# Substitutions in a nanobody directed at a PemK/MazF family toxin

The target was a type II toxin-antitoxin system PemK/MazF family toxin from Candidatus Microthrix sp.: MIARGRIWWTRLDKVRPAVIVSSDDVCDLEFWQIHVAPITSAAWHEDFPASVPVRLVEVSSSSYVSTLDTQLVARSHLVEHIGQLSSVEMQAVDAALRSVLGL

The binder, a nanobody (VHH), started as: QVQLQESGGGLVQAGSSLRLACAATGSIDDIIKMGWYRQAPGKQRGMVAIISSEEFISYADSVKGRFTISRDNAKNTVYLQMNSLKPEDTATYYCHARIVNDVGDQLIAEDYWGQGTQVTVSS

Computed backbone of the complex, before any changes:
Amino acid sequence: MIARGRIWWTRLDKVRPAVIVSSDDVCDLEFWQIHVAPITSAAWHEDFPASVPVRLVEVSSSSYVSTLDTQLVARSHLVEHIGQLSSVEMQAVDAALRSVLGL
Amino acid sequence: QVQLQESGGGLVQAGSSLRLACAATGSIDDIIKMGWYRQAPGKQRGMVAIISSEEFISYADSVKGRFTISRDNAKNTVYLQMNSLKPEDTATYYCHARIVNDVGDQLIAEDYWGQGTQVTVSS
């Protein structure tokens, strides 16, 4: 399912987890590309204000949505659905996106 | 075709250490995750440790603090350092990898399993 807040294994520079940040209206446009924000465990993210902590299933280490590194991808690069951010996590992503984009 | 080859199992006394290795060879574009599962007689195969492409690491509760998973990306190899081994760690340990390859114009993710290596911990 391709919808805002859904997490997919996504081919970017390599295959990594990413959360869909396109609106549901854009997700419904069958041939339109999708904006995603990658999810990483890199330690420097703990103090980075545009990095949003999230919990991935099966992961015991910290995970962060990188809102400064949003990328536009073809739908064919969405390899495998992993899950969905909670509403609280997605509200934090929304706030971070507004902040980094000056909205 | 992808093959997984495990090594490093054996018979040890409780409190000892072992290091397992698993090398992935063949047609490999992207590895989503690699890791170790174990199965004791009469039990279901269970996750022990997983390392994924962003170095996300997960451990079963029963091995946290004693086992460490790591990888060598240049060799597509993962290692499991098993310290403070207990008799309940006795099992066949299986390497697992989930690998994405281009097949035609599609990205296909598939699971691969090793043949298993026996770890036996005597009291």
């Amino acid at each position: 399912m391709i919808a805002r807040g859904r997490i997919w294994w996504t081919r970017l520079d390599k295959v990594r987890p990413a959360v869909i940040v396109s609106s549901d209206d854009v997700c419904d446009l069958e041939f339109w590309q999708i904006h995603v924000a990658p999810i990483t465990s890199a330690a420097w993210h703990e103090d980075f204000p545009a990095s949003v902590p999230v919990r991935l299933v099966e992961v015991s280490s910290s995970s962060y949505v990188s809102t400064l590194d949003t990328q536009l991808v073809a739908r064919s690069h969405l390899v495998e659905h992993i899950g969905q951010l909670s509403s609280v996590e997605m509200q934090a992503v929304d706030a971070a996106l507004r902040s980094v984009l000056g909205l | 075709q992808v093959q997984l080859q495990e090594s490093g199992g054996g018979l040890v006394q409780a409190g000892s250490s072992l290091r397992l290795a698993c090398a992935a060879t063949g047609s490999i574009d992207d590895i989503i995750k690699m890791g170790w599962y174990r199965q004791a007689p009469g039990k279901q195969r269970g996750m022990v440790a997983i390392i994924s492409s962003e170095e996300f690491i997960s451990y079963a509760d029963s091995v946290k603090g004693r086992f460490t998973i790591s990888r060598d990306n240049a060799k597509n190899t993962v290692y499991l350092q098993m310290n403070s081994l207990k008799p309940e760690d006795t099992a066949t340990y299986y390497c697992h990898a989930r690998i994405v390859n281009d097949v035609g114009d599609q990205l296909i993710a598939e699971d691969y399993w090793g043949q298993g290596t026996q770890v036996t911990v005597s009291s």

The site combined strand residues of the target, including Trp9, Arg11, Val15, Arg16, Val79 and Glu80, with loops carrying Lys14, Ser41 and Glu58 through Ser63. All three CDRs of the binder reached it; numbering is sequential along each chain, not by an antibody scheme. The structures and binding effects here are a model's estimates, not measurements. Each round altered the parent sequence, meaning the best design up to that point.

## CDR1 and CDR3 around the target's Arg11

In the first round, Asp30Ile was predicted to make the nanobody bind far worse. The binder's Asp30 had formed a salt bridge with the target's Arg11 and rested against Val15. The variant could not be placed reliably, plausibly because isoleucine offered the arginine no countercharge.

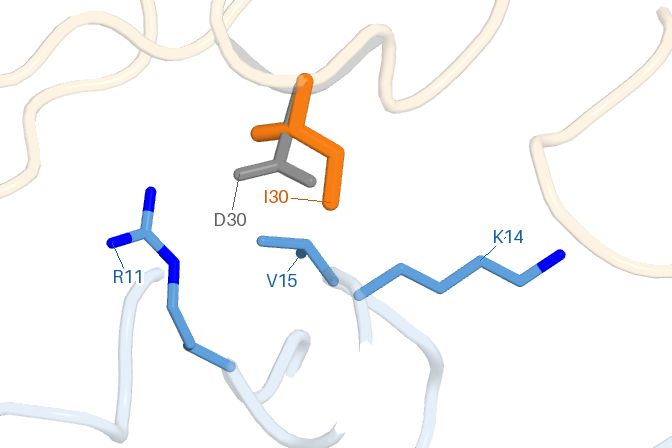
Asp30Ile overlaid on the earlier pose near the target's Arg11, Lys14 and Val15, with the old side chain gray, the new one orange and target residues blue. Each close-up shows one of several predicted models, with close polar atoms joined by dashes; some don't hold up in repeat predictions, and the text doesn't count them.

Under Asp30Glu + Leu107Gly, the modelled interface became weaker, and its geometry was uncertain. Glutamate kept the charge at position 30 but lengthened the side chain, while glycine removed the leucine that had lain against the target's Arg11, His77 and Val79. Either could have been responsible.

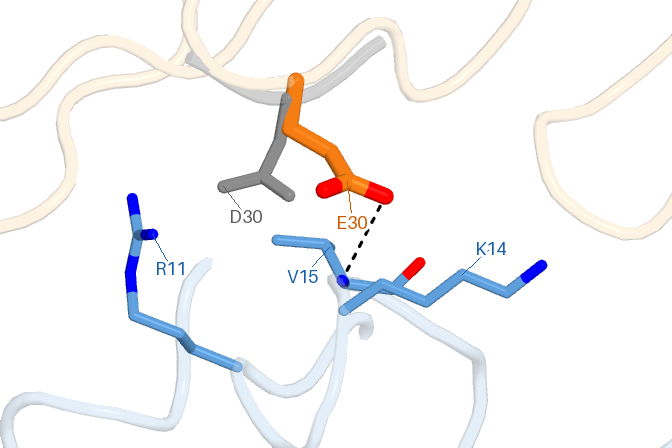
Asp30Glu with the target's Arg11, Lys14 and Val15.

## CDR2 and the target's loops

Ile57Val, modelled next, appeared to leave binding unaffected. The binder's Ile57 had hydrogen-bonded to the target's Ser60 through its main chain, and valine retained part of that bonding, so trimming the side chain probably mattered little.

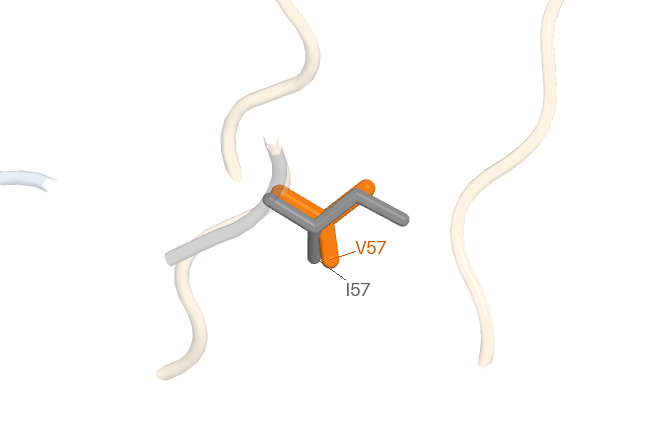
Ile57Val, with no target residue close enough to be drawn.

Applied together, Phe56Val + Asp102Asn were predicted to be detrimental. The binder's Phe56 had nestled among the target's Pro17, Ile39, Thr40, Ser41, Leu56, Val59 and Ser63, a space valine would struggle to fill. Asparagine also removed the charge that had paired Asp102 with the target's Arg11. No dependable pose emerged, and the two effects could not be separated.

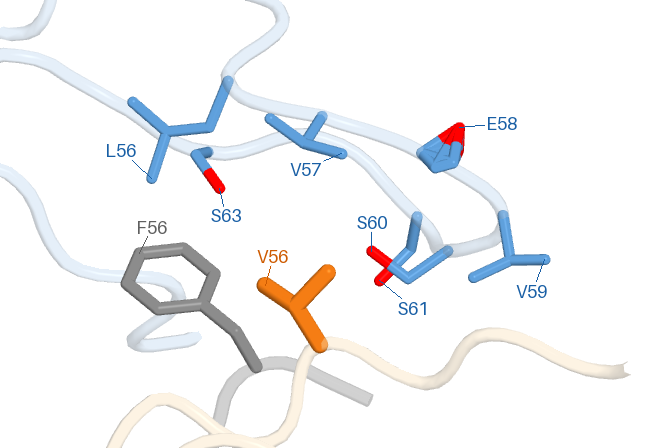
Phe56Val with the target's Leu56 through Ser61 and Ser63.

Our calculations indicated that Ser53Gly + Glu55His disfavored complex formation, again leaving the pose unresolved. The binder's Ser53 had hydrogen-bonded to the target's Lys14 and the backbone of Val15, whereas Glu55 only grazed Ser41. Losing the hydroxyl may have hurt, but so may losing an acid near a basic surface.

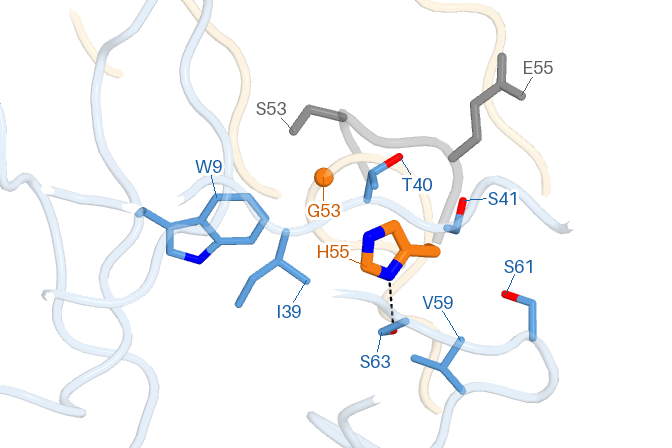
Ser53Gly + Glu55His with the target's Trp9, Ile39, Thr40, Ser41, Val59, Ser61 and Ser63.

For Ser58Lys, expected binding was on par with the parent sequence's. The binder's serine had hydrogen-bonded to the backbone of the target's Glu58; lysine lay against that residue without forming a salt bridge, apparently an even trade.

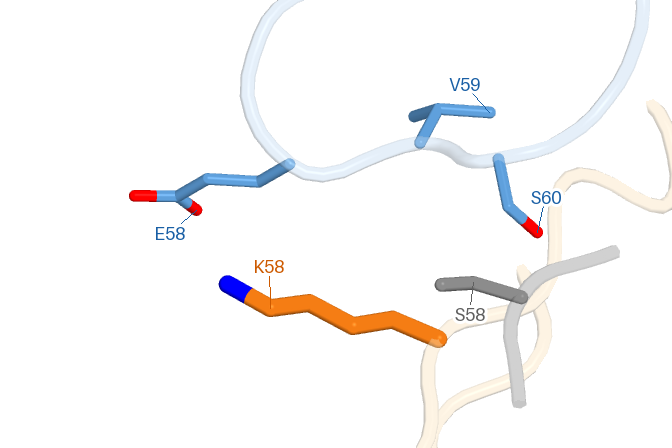
Ser58Lys with the target's Glu58, Val59 and Ser60.

## CDR3 beside the target's His77

Leu107Asp made the nanobody bind worse in the prediction, and no trustworthy placement was found. An acid near the target's Arg11 might seem attractive, but leucine had also covered His77 and Val79. Like the earlier glycine, aspartate probably could not supply that nonpolar surface. The starting design remained the parent sequence.

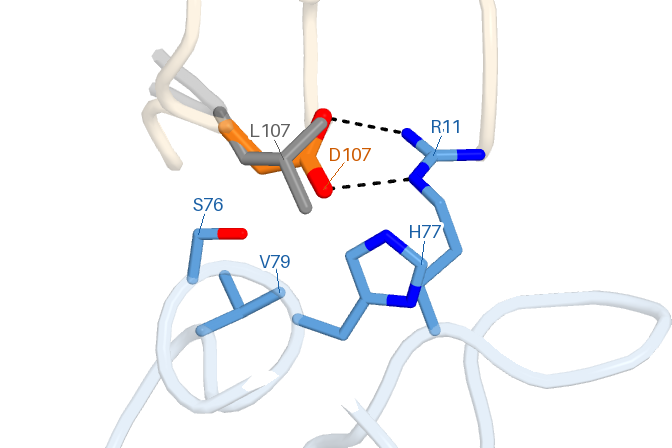
Leu107Asp with the target's Arg11, Ser76, His77 and Val79.

## CDR1 and CDR2, from the target's Trp9 to Ser61

With Ser52Met, the computed interface became stronger. Serine had touched only the target's Trp9, whereas the longer, flexible methionine also reached Glu58 and Val59. That extra packing presumably outweighed a lost hydrogen bond between the binder's Glu54 and the target's Thr40. Met52 joined the parent sequence.

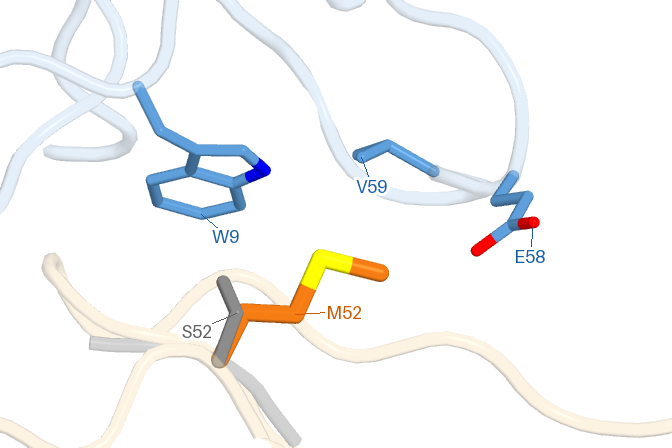
Ser52Met with the target's Trp9, Glu58 and Val59.

When Asp29Glu was modelled, binding appeared unaffected. The longer acid turned a glancing contact with the target's Arg11 into a salt bridge, but an ion pair at the periphery may gain little over solvation by water. It was not kept.

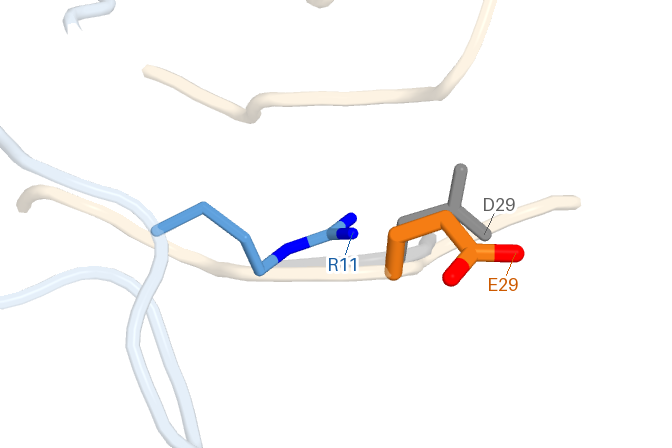
Asp29Glu with the target's Arg11.

Tyr59Phe was predicted to be neutral for binding. Both rings merely brushed the target's Ser60, suggesting that the hydroxyl contributed little, and tyrosine stayed.

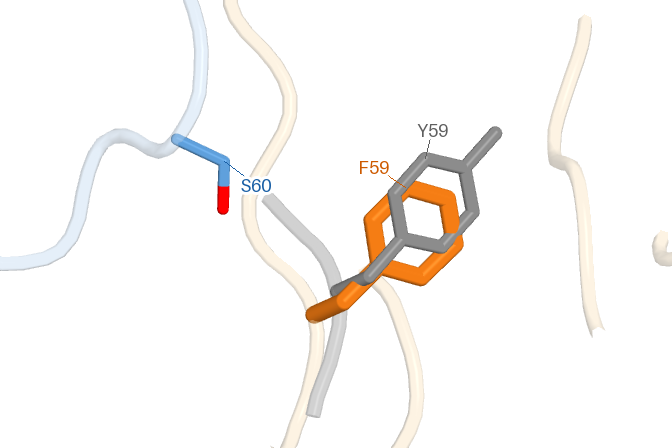
Tyr59Phe with the target's Ser60.

The calculations indicated that Ile57Trp favored complex formation. In the parent sequence, isoleucine made a main-chain hydrogen bond to the target's Ser60. Tryptophan paired backbone to backbone with both Ser60 and Ser61 and leaned against Ser61. The binder's Glu55 also gained hydrogen bonds to the target's Ser41, and Ile32 reached Val15. The large ring may have seated the loop in a way that neither isoleucine nor valine could, and it was carried forward.

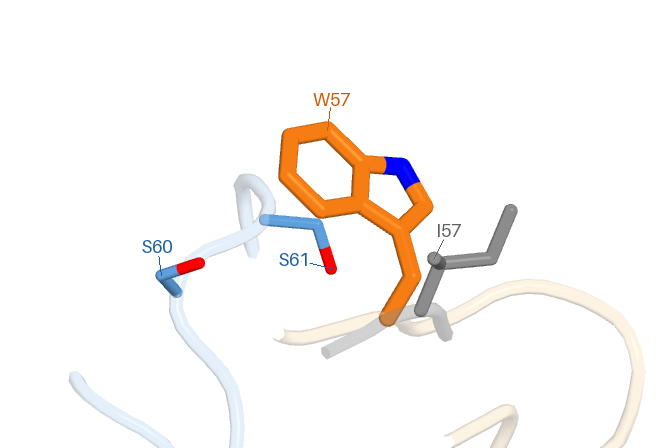
Ile57Trp with the target's Ser60 and Ser61.

For Ile32Tyr + Asp102Glu, we expected stronger binding than the parent sequence's. Tyrosine kept isoleucine's contacts with the target's Trp9 and Val15, added Val79 and hydrogen-bonded to Glu80, a good match of ring and hydroxyl to a mixed surface. Either acid at position 102 only skimmed Arg11.

The binder's Lys33 also gained contact with the target's Trp9 and a salt bridge to Glu80, and Ser53 reached Arg16, while Glu55 and Phe56 lost their contacts with Thr40 and Leu56, respectively. The contacts pointed toward tyrosine, but neither substitution was tested alone. Both were kept.

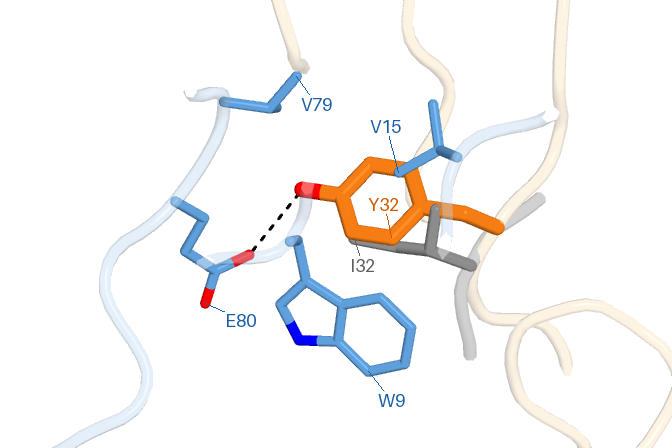
Ile32Tyr with the target's Trp9, Val15, Val79 and Glu80.

## The target's Lys14 and Arg16

Asp29Glu + Ser53Asn made the nanobody a poorer predicted binder. Neither acid at position 29 held a steady contact. Asparagine still touched the target's Trp9 and Arg16 and hydrogen-bonded to Lys14, but serine's bond to the Val15 backbone was gone, as was the salt bridge from the binder's Glu55 to Lys14.

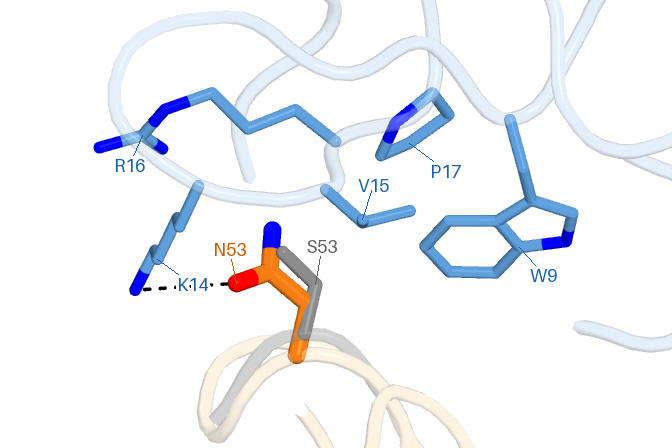
Ser53Asn with the target's Trp9, Lys14, Val15, Arg16 and Pro17.

Under Ser53Asn alone, the modelled interface was also weaker, so this substitution was enough to do harm. The Val15 hydrogen bond vanished again, along with the contact to Arg16, and the binder's Glu55 no longer rested against the target's Ser41. The position seemed to need a compact hydroxyl, which neither asparagine nor the earlier glycine offered.

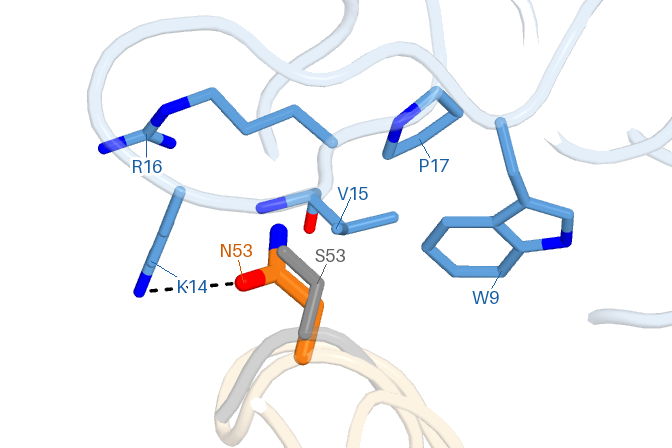
Ser53Asn with the target's Trp9, Lys14, Val15, Arg16 and Pro17.

Glu55Gly appeared in the model to leave binding unchanged. Glutamate had formed salt bridges with the target's Lys14 and Arg16 and hydrogen bonds with Ser41; glycine kept only a main-chain bond to Ser41. The binder's Asp30 also lost its hold on Val15, and Ser53 its contact with Trp9. However, the neighboring Glu54 settled against both basic residues and paired with Arg16, probably compensating. Glu55 was retained.

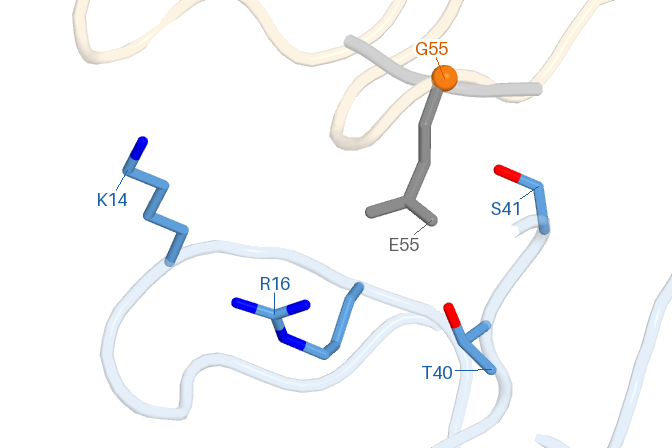
Glu55Gly with the target's Lys14, Arg16, Thr40 and Ser41.

## The target's Glu80 and Arg11

Applied to the parent sequence, Arg98Tyr was predicted to be severely detrimental. The binder's arginine had formed a salt bridge with the target's Glu80, which tyrosine hardly reached. A neutral ring apparently could not replace a long, positive side chain here.

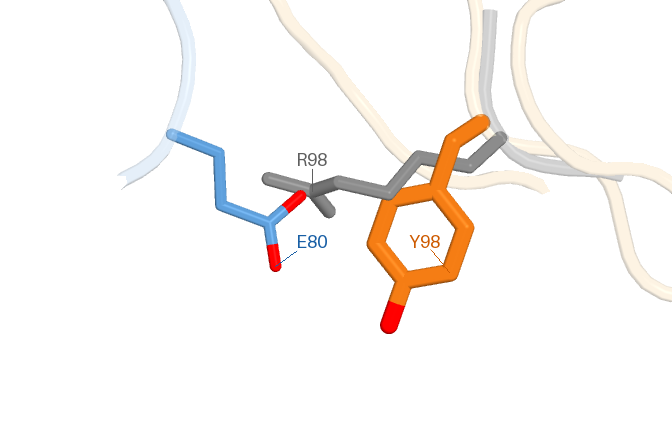
Arg98Tyr with the target's Glu80.

Our calculations indicated that Asp29Glu, tried on this parent sequence, was neutral toward complex formation. Aspartate had no stable partner and glutamate formed a salt bridge with the target's Arg11, yet this again brought no clear benefit, and it was not adopted.

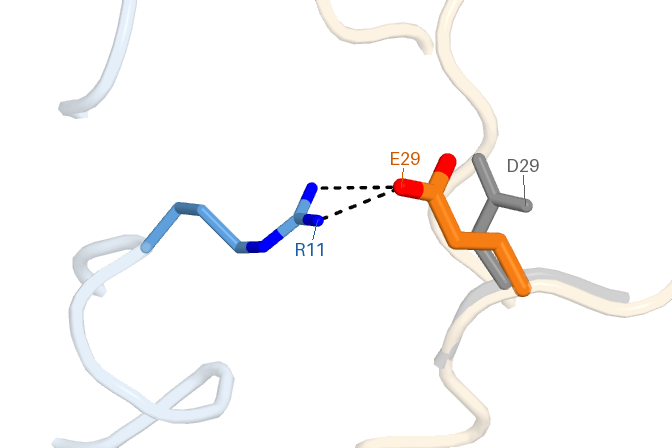
Asp29Glu with the target's Arg11.

## The interface as a whole

The best design carried Ile32Tyr + Ser52Met + Ile57Trp + Asp102Glu. It was predicted to bind far better than the starting design, with a confidently modelled interface.

Its sequence was: QVQLQESGGGLVQAGSSLRLACAATGSIDDIYKMGWYRQAPGKQRGMVAIIMSEEFWSYADSVKGRFTISRDNAKNTVYLQMNSLKPEDTATYYCHARIVNEVGDQLIAEDYWGQGTQVTVSS

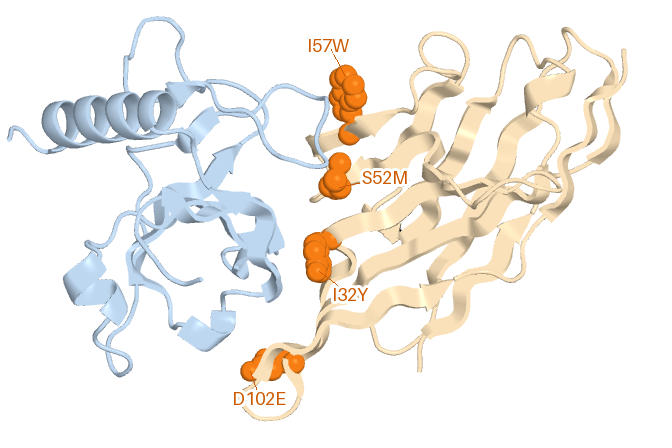
The whole final complex, with the target pale blue, the binder pale orange and side chains that differ from the start as orange spheres.

The predictions favored broad coverage of the target's Trp9, Val15, Val59 and Val79, provided by the binder's Met52 and, in a paired substitution, Tyr32. They favored tryptophan at position 57 against the target's Ser60 and Ser61, and leucine at 107 against Arg11 and His77. Phe56 remained extensively packed, although its contribution was never isolated.

Among the binder's polar residues, the predictions favored arginine at 98 opposite the target's Glu80, a small serine at 53 bonding to the Val15 backbone, and an acid near Lys14 and Arg16, apparently from either position 54 or 55. Aspartate at 30 was also preferred, although in the final model it engaged Val15 rather than Arg11. The changes to avoid were isoleucine at 30, asparagine at 53, tyrosine at 98 and aspartate at 107, while an extra salt bridge from position 29 offered no predicted advantage.